# Side-chain swaps in a minibinder against Csm2

The binder covers a helical surface of Csm2, a CRISPR system Cms protein from the Terrabacteria group. Isoleucines, a proline and a tyrosine give this surface a hydrophobic centre, bordered by polar side chains and arginines. The 63-residue minibinder lays two helices across it.

Target sequence: MAVKITFRKENYVDEAEAVIKDFKHGKYELTTSQIRNLLISTIPLYYAVRTRRSDSYDDLIAAVRINAVYQSGRNQAVKELVTSSGILDILDMINFEDDLKNKSEKILRFCKYMEAMVAYFEFYGDKD

Starting binder sequence: SMKEKLELIEEFIRFVKRLKRMKGEDVGKAQRTGDLDEAENLAQNYSLIIKTLTKTLIDLINS

Predicted structure:
């Protein structure tokens, strides 16, 4: 059964763990490099928020979406993780946030969500 | 504050170094397994992110 992703500040780390545990019980094999490749696309977005560099993050958010879609097209295991983790839905939640402070907060939460998925992948995953 | 800015710059520099290390690890692994298409995909993606992050750092230093 697919993990329901609500992306609330109270449970998003637990949701990341649940996504990874469920993925590991499935049929697809993902490498540490592949999940890291999804995470690193969020880093410029993270630091743009931290530095208060811009009053718009639209281009950086789009870059994260484009990478997630591109990597999904290259590999079915990546596509399965992108789908089950709700990354694209979360990016939509961020895009539809009108208030810059709330949008920035959701961006940082998303970056932490991605970090948590990588951490749990390594915790439950094993060696590559 | 200036102190907060300097701390962020230092964190940023440490993270760029971490990314370069991760790039070497991940690209090297793909090369050793003979998956040259994946090695190129990883190298290109890491390089783009590092370049983007470096521009952000320069803007921060100059701000």
């Amino acid at each position: 059964m697919a993990v329901k992703i609500t992306f609330r500040k109270e449970n998003y780390v637990d949701e990341a763990e649940a996504v990874i545990k469920d993925f590991k019980h499935g049929k697809y094999e993902l490498t540490t490099s592949q999940i890291r490749n999804l995470l690193i696309s969020t880093i410029p977005l993270y630091y743009a928020v931290r530095t208060r560099r811009s009053d718009s993050y639209d281009d950086l958010i789009a870059a994260v979406r484009i990478n997630a879609v591109y990597q999904s097209g290259r590999n079915q295991a990546v596509k399965e993780l992108v789908t089950s983790s709700g990354i694209l839905d979360i990016l939509d939640m961020i895009n539809f946030e009108d208030d810059l402070k709330n949008k920035s907060e959701k961006i940082l939460r998303f970056c932490k969500y991605m970090e948590a998925m990588v951490a749990y992948f390594e915790f439950y995953g094993d060696k590559d | 504050s200036m102190k907060e800015k300097l701390e962020l710059i230092e964190e940023f520099i440490r993270f760029v170094k971490r990314l370069k290390r991760m790039k070497g690890e991940d690209v090297g692994k793909a090369q050793r397994t003979g998956d040259l298409d994946e090695a190129e995909n990883l190298a290109q993606n890491y390089s783009l992110i590092i370049k983007t992050l470096t521009k952000t750092l320069i803007d921060l230093i100059n701000s």

All structures and effects on binding described here are computed, not measured. Each trial makes one swap in the working design, the best variant so far, and is judged against it.

## Trial 1: K29R

Upon K29R, the complex is predicted to form about as readily. The binder's Lys29 makes a salt bridge with target Asp128, whereas arginine hydrogen-bonds to target Ser33 and approaches the like charge of target Arg36. Gains and losses may cancel, and lysine stays.

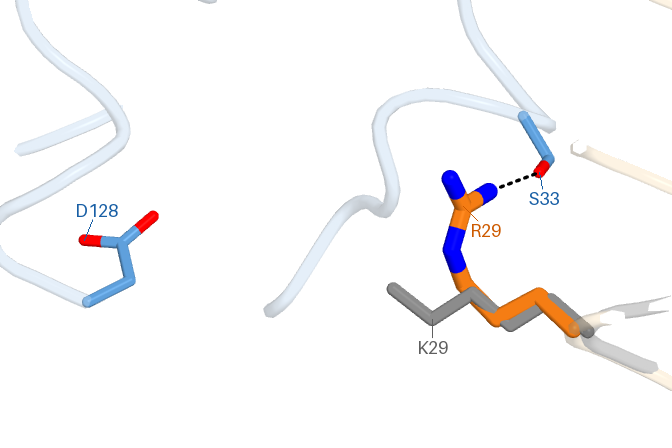
K29R beside target Ser33 and Asp128, with the old side chain gray, the new one orange and target residues blue. These views use one predicted model apiece and draw its polar contacts as dashes; the discussion ignores those that don't recur across predictions.

## Trial 2: N41Y

Once N41Y is made, the binder is expected to grip about as tightly as the working design. Like asparagine, tyrosine hydrogen-bonds to target Gln71 and lies against target Arg74. Contacts elsewhere shift without net benefit, so the binder keeps Asn41.

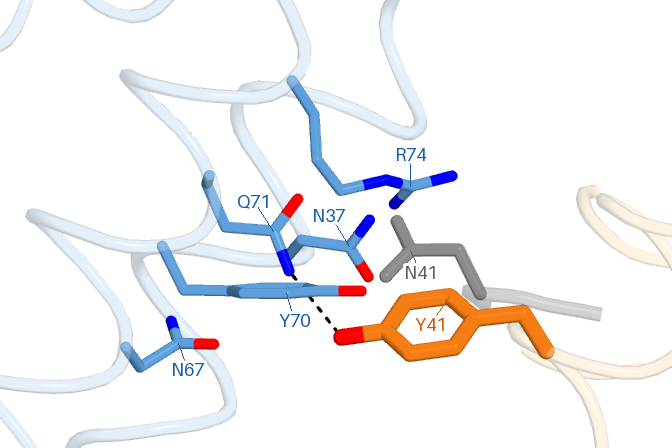
N41Y among target Asn37, Asn67, Tyr70, Gln71 and Arg74.

## Trial 3: D26L

D26L appears severely detrimental to predicted binding. Asp26, on the binder's first helix, hydrogen-bonds to target Ser33 and pairs with the charge of target Arg36. Leucine can do neither, which may explain the loss, although the variant cannot be placed reliably on the target.

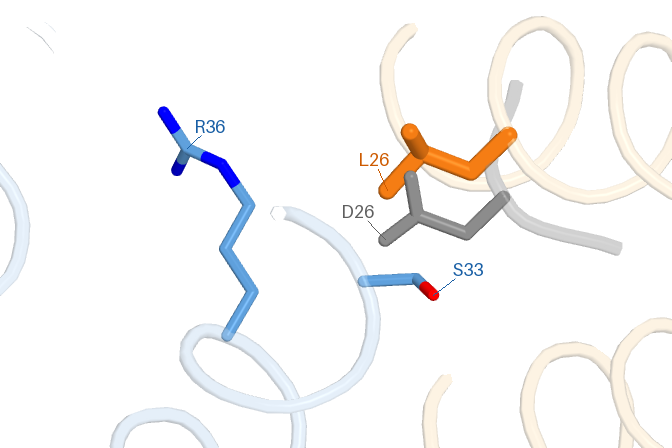
D26L beside target Ser33 and Arg36.

## Trial 4: L60I

The model suggests that L60I leaves affinity about where it was. Near the end of the binder's second helix, Leu60 only grazes target Thr51, while isoleucine rests against target Arg53. Rebranching a side chain of the same size seems to offer little, and leucine stays.

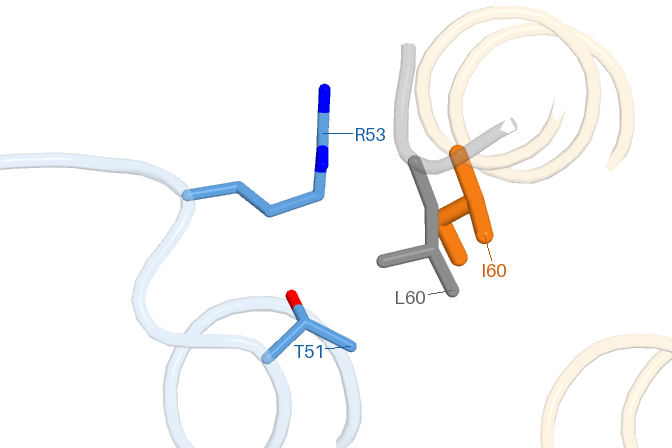
L60I near target Thr51 and Arg53.

## Trial 5: L19A

If L19A is made, binding is predicted to be comparable. The binder's Leu19 touches target Ile43, whereas alanine makes no lasting contact. This packing may be dispensable, or offset by changes such as a new salt bridge from binder Arg18 to target Glu115. The swap is not kept.

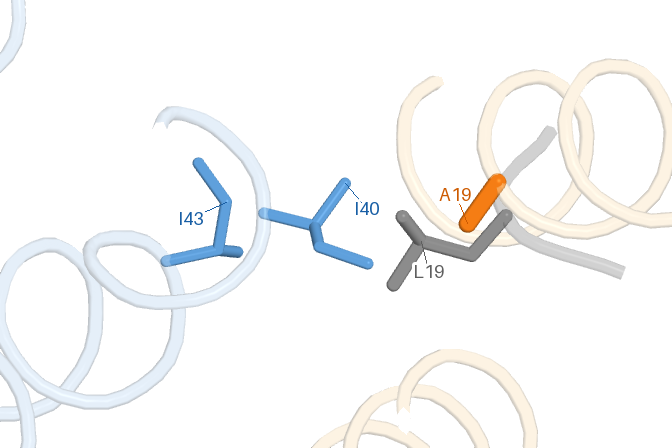
L19A near target Ile40 and Ile43.

## Trial 6: I49M

Upon I49M, the modelled complex forms less readily. Ile49, on the binder's second helix, sits against target Ile40, Ser41 and Pro44. Methionine retains the hydrophobic partners but loses the serine, suggesting that a longer nonpolar chain fits this partly polar site less well.

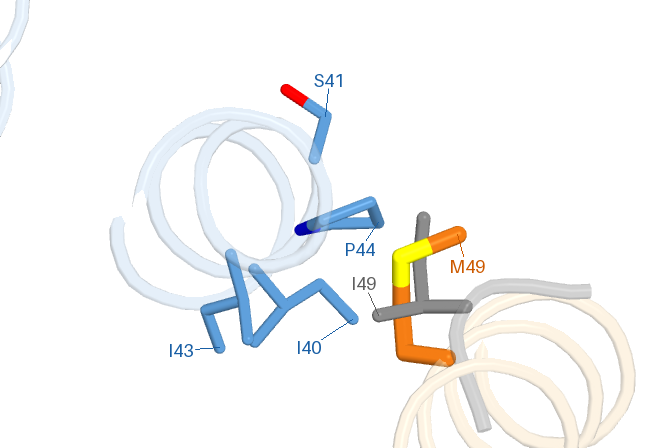
I49M among target Ile40, Ser41, Ile43 and Pro44.

## Trial 7: D26N

Once D26N is made, the binder is expected to grip far more loosely. Asparagine preserves the shape of aspartate but lacks the charge that pairs with target Arg36, and no trustworthy bound arrangement emerges. Together with D26L, this implies that the negative charge itself matters.

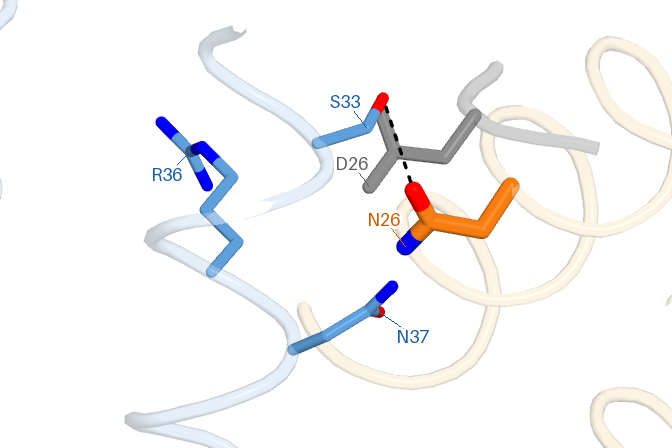
D26N beside target Ser33, Arg36 and Asn37.

## Trial 8: F12M

F12M appears strongly beneficial to predicted binding. Both phenylalanine and methionine lean from the first helix onto target Tyr47, but binder Glu11 now also lies against that ring. A flexible chain may accommodate the tyrosine better than a rigid aromatic one does. Met12 enters the working design.

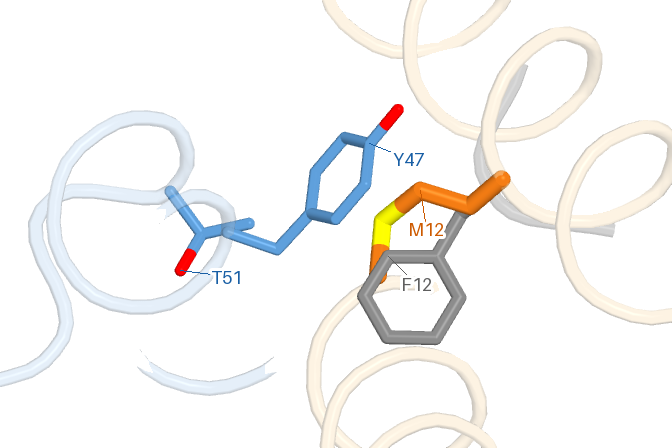
F12M beside target Tyr47 and Thr51.

## Trial 9: L53W

The model suggests that L53W leaves affinity far lower than before. Tryptophan meets target Ile43 and Tyr47 as leucine does, but binder Glu11 loses its packing against target Tyr47, and binder Leu19 leaves target Ile40. The bulky indole plausibly displaces the first helix.

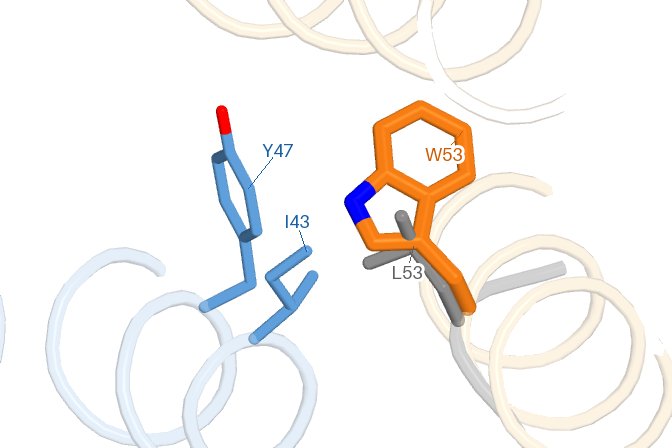
L53W against target Ile43 and Tyr47.

## Trial 10: D37W

If D37W is made, binding is predicted to be poorer. The binder's Asp37 scarcely reaches target Arg74, while tryptophan rests against it. The added contact does not explain the result, though losing a negative charge near the arginine might.

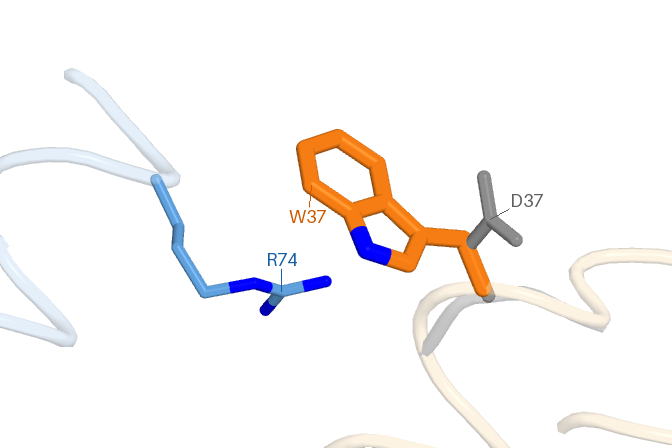
D37W beside target Arg74.

## Trial 11: N41S

Upon N41S, the complex is computed to form less readily. Serine hydrogen-bonds to target Arg74 but gives up asparagine's packing there and its bond to target Gln71. Binder Asn45 also loses its bond to the backbone of target Asn37. Serine is probably too short to span the partners that asparagine and tyrosine both reach.

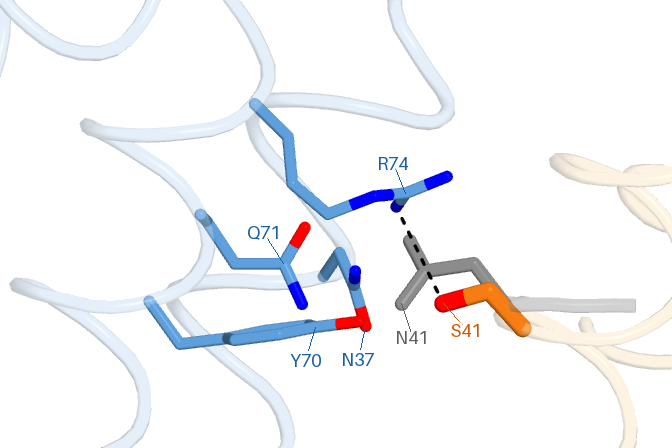
N41S among target Asn37, Tyr70, Gln71 and Arg74.

## Trial 12: L60Y

Once L60Y is made, the binder is expected to grip more tightly. In the working design, Leu60 by now rests on target Thr51, and tyrosine does likewise. Binder Thr56 gains contact with target Tyr47 as binder Leu19 leaves target Ile43, so the larger ring may subtly reseat the helices. Tyr60 is carried forward.

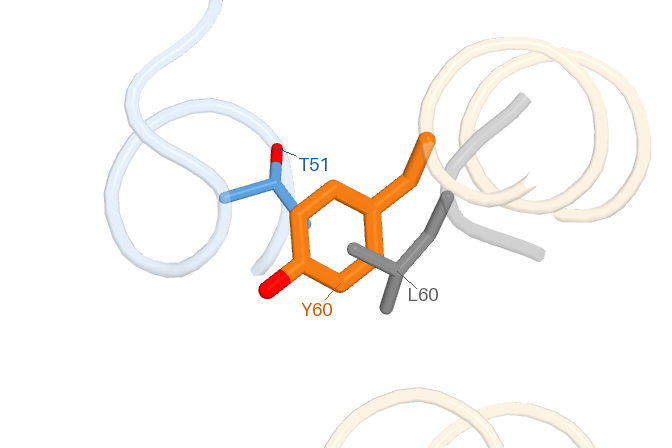
L60Y beside target Thr51.

## Trial 13: N45H

N45H appears inconsequential for predicted binding. Histidine preserves asparagine's hydrogen bonds to the side chain and backbone of target Asn37 and spreads onto target Ile40, Ser41 and Asn67. Binder Ile49 and Thr56 lose contact with target Ser41 and Tyr47, respectively, perhaps cancelling the gain. Asparagine stays.

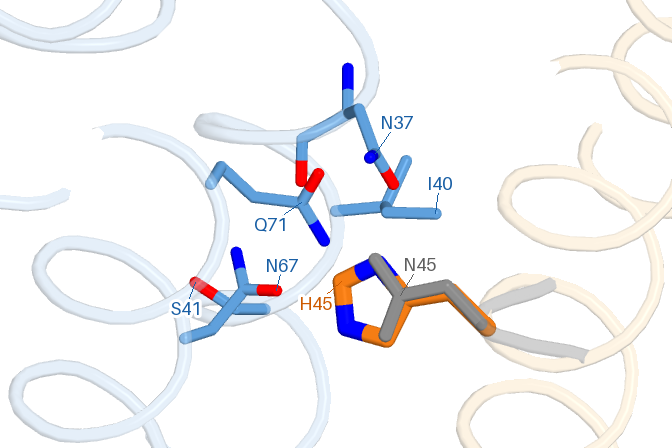
N45H among target Asn37, Ile40, Ser41, Asn67 and Gln71.

## Trial 14: E38Q

The model suggests that E38Q leaves affinity essentially unchanged. The salt bridge from binder Glu38 to target Arg74 becomes a hydrogen bond. A neutral amide apparently suffices here, unlike at binder position 26, but the working design retains glutamate.

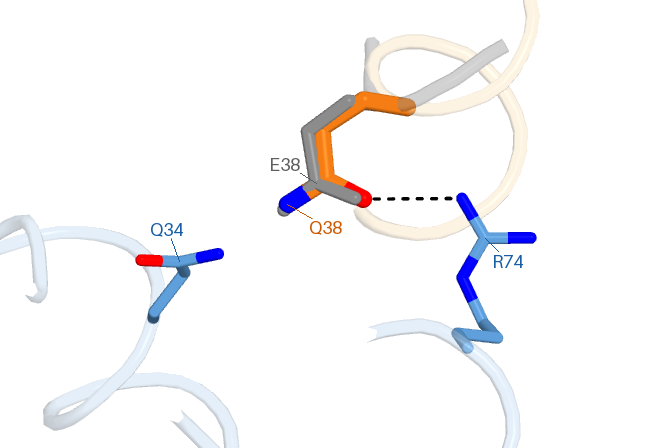
E38Q near target Gln34 and Arg74.

## Trial 15: Y46I

If Y46I is made, binding is predicted to be much poorer. Either side chain touches target Ile40, but with isoleucine, binder Leu19 leaves that residue, and binder Asp26 loses its salt bridge to target Arg36 and its packing against target Ser33. Although other contacts form, the tyrosine seems necessary to hold the first helix in place.

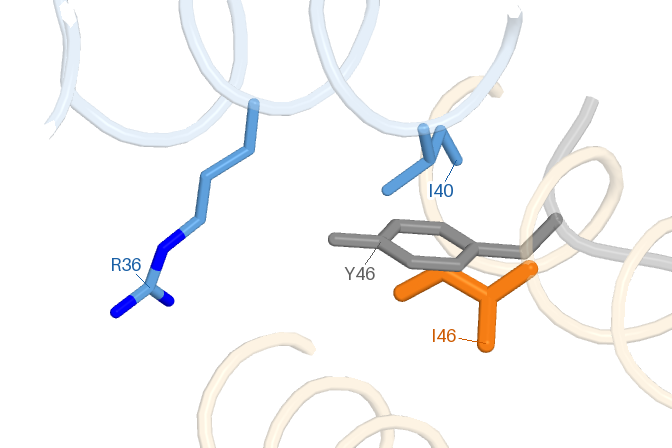
Y46I near target Arg36 and Ile40.

## Trial 16: I49Q

Upon I49Q, the modelled complex forms more readily. Glutamine keeps isoleucine's contacts with target Ile40 and Ser41, while target Pro44 passes to binder Leu53, and binder Asn45 gains target Ile40. A slim polar side chain may suit the serine's surroundings better than isoleucine or methionine does. Gln49 joins the working design.

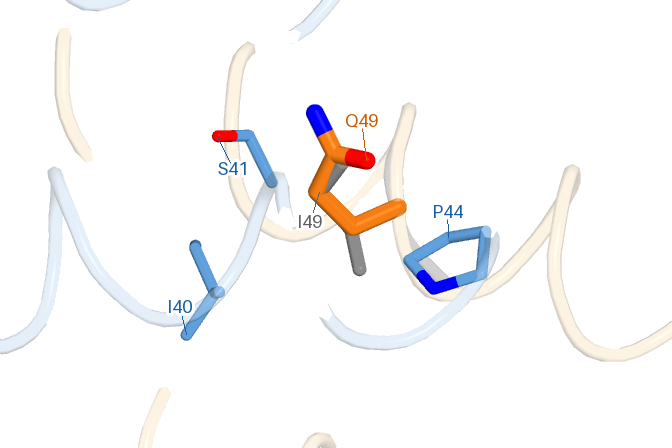
I49Q beside target Ile40, Ser41 and Pro44.

## Trial 17: T56I

Once T56I is made, the binder is expected to hold about as tightly. Threonine touches target Tyr47, whereas isoleucine meets target Pro44, and binder Leu53 parts from target Ile43. Packing seems merely redistributed, and threonine stays.

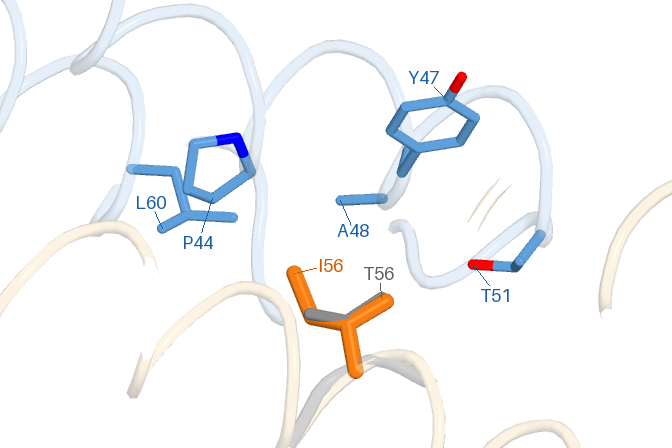
T56I among target Pro44, Tyr47, Ala48, Thr51 and Leu60.

## Trial 18: Q49Y

Q49Y appears detrimental to predicted binding. Tyrosine adds target Pro44 to glutamine's partners, but binder Asn45 loses its packing against target Asn37 and Ile40 and its bond to the target backbone. The ring probably crowds this neighbour one helical turn away, and glutamine is retained.

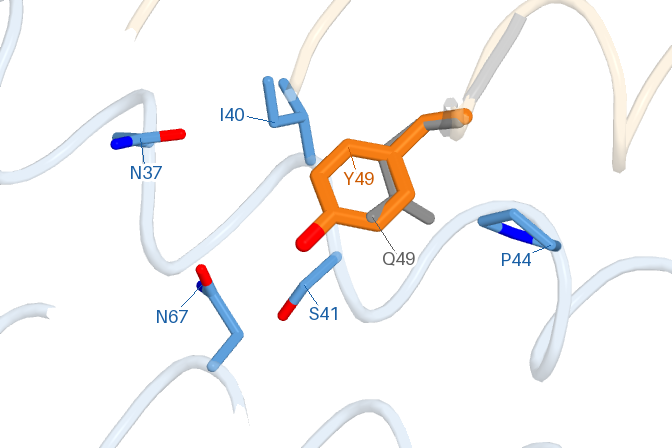
Q49Y among target Asn37, Ile40, Ser41, Pro44 and Asn67.

## F12M+I49Q+L60Y and the preferences of Csm2

The best design overall is F12M+I49Q+L60Y, which is predicted to bind far better than the start, through a confidently modelled interface.

Final binder sequence: SMKEKLELIEEMIRFVKRLKRMKGEDVGKAQRTGDLDEAENLAQNYSLQIKTLTKTLIDYINS

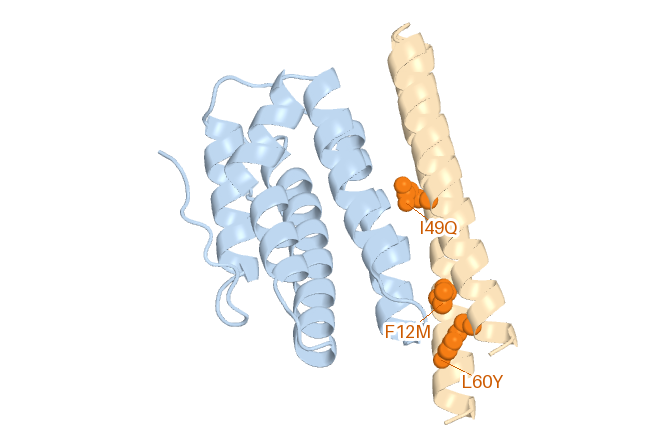
The final complex, with the target pale blue, the binder pale orange and the side chains of F12M+I49Q+L60Y as orange spheres.

Over the target's hydrophobic centre of Ile40, Ile43, Pro44 and Tyr47, the predictions favor side chains matched to the available space: a flexible Met12, an aromatic Tyr46 and a medium-sized Leu53 on the binder. Alongside these, they favor binder Gln49 near target Ser41 and binder Tyr60 against target Thr51.

On the polar border, they strongly favor the negatively charged binder Asp26 facing target Ser33 and Arg36. Binder position 41 does best with a hydrogen-bonding side chain long enough to reach target Gln71, while positions 38 and 45 tolerate alternatives that keep their polar partners. The changes to avoid in the binder are neutralizing position 26, shrinking 41 or 46, placing methionine at 49, and putting bulky rings at 49 or 53, where they cost other residues their contacts.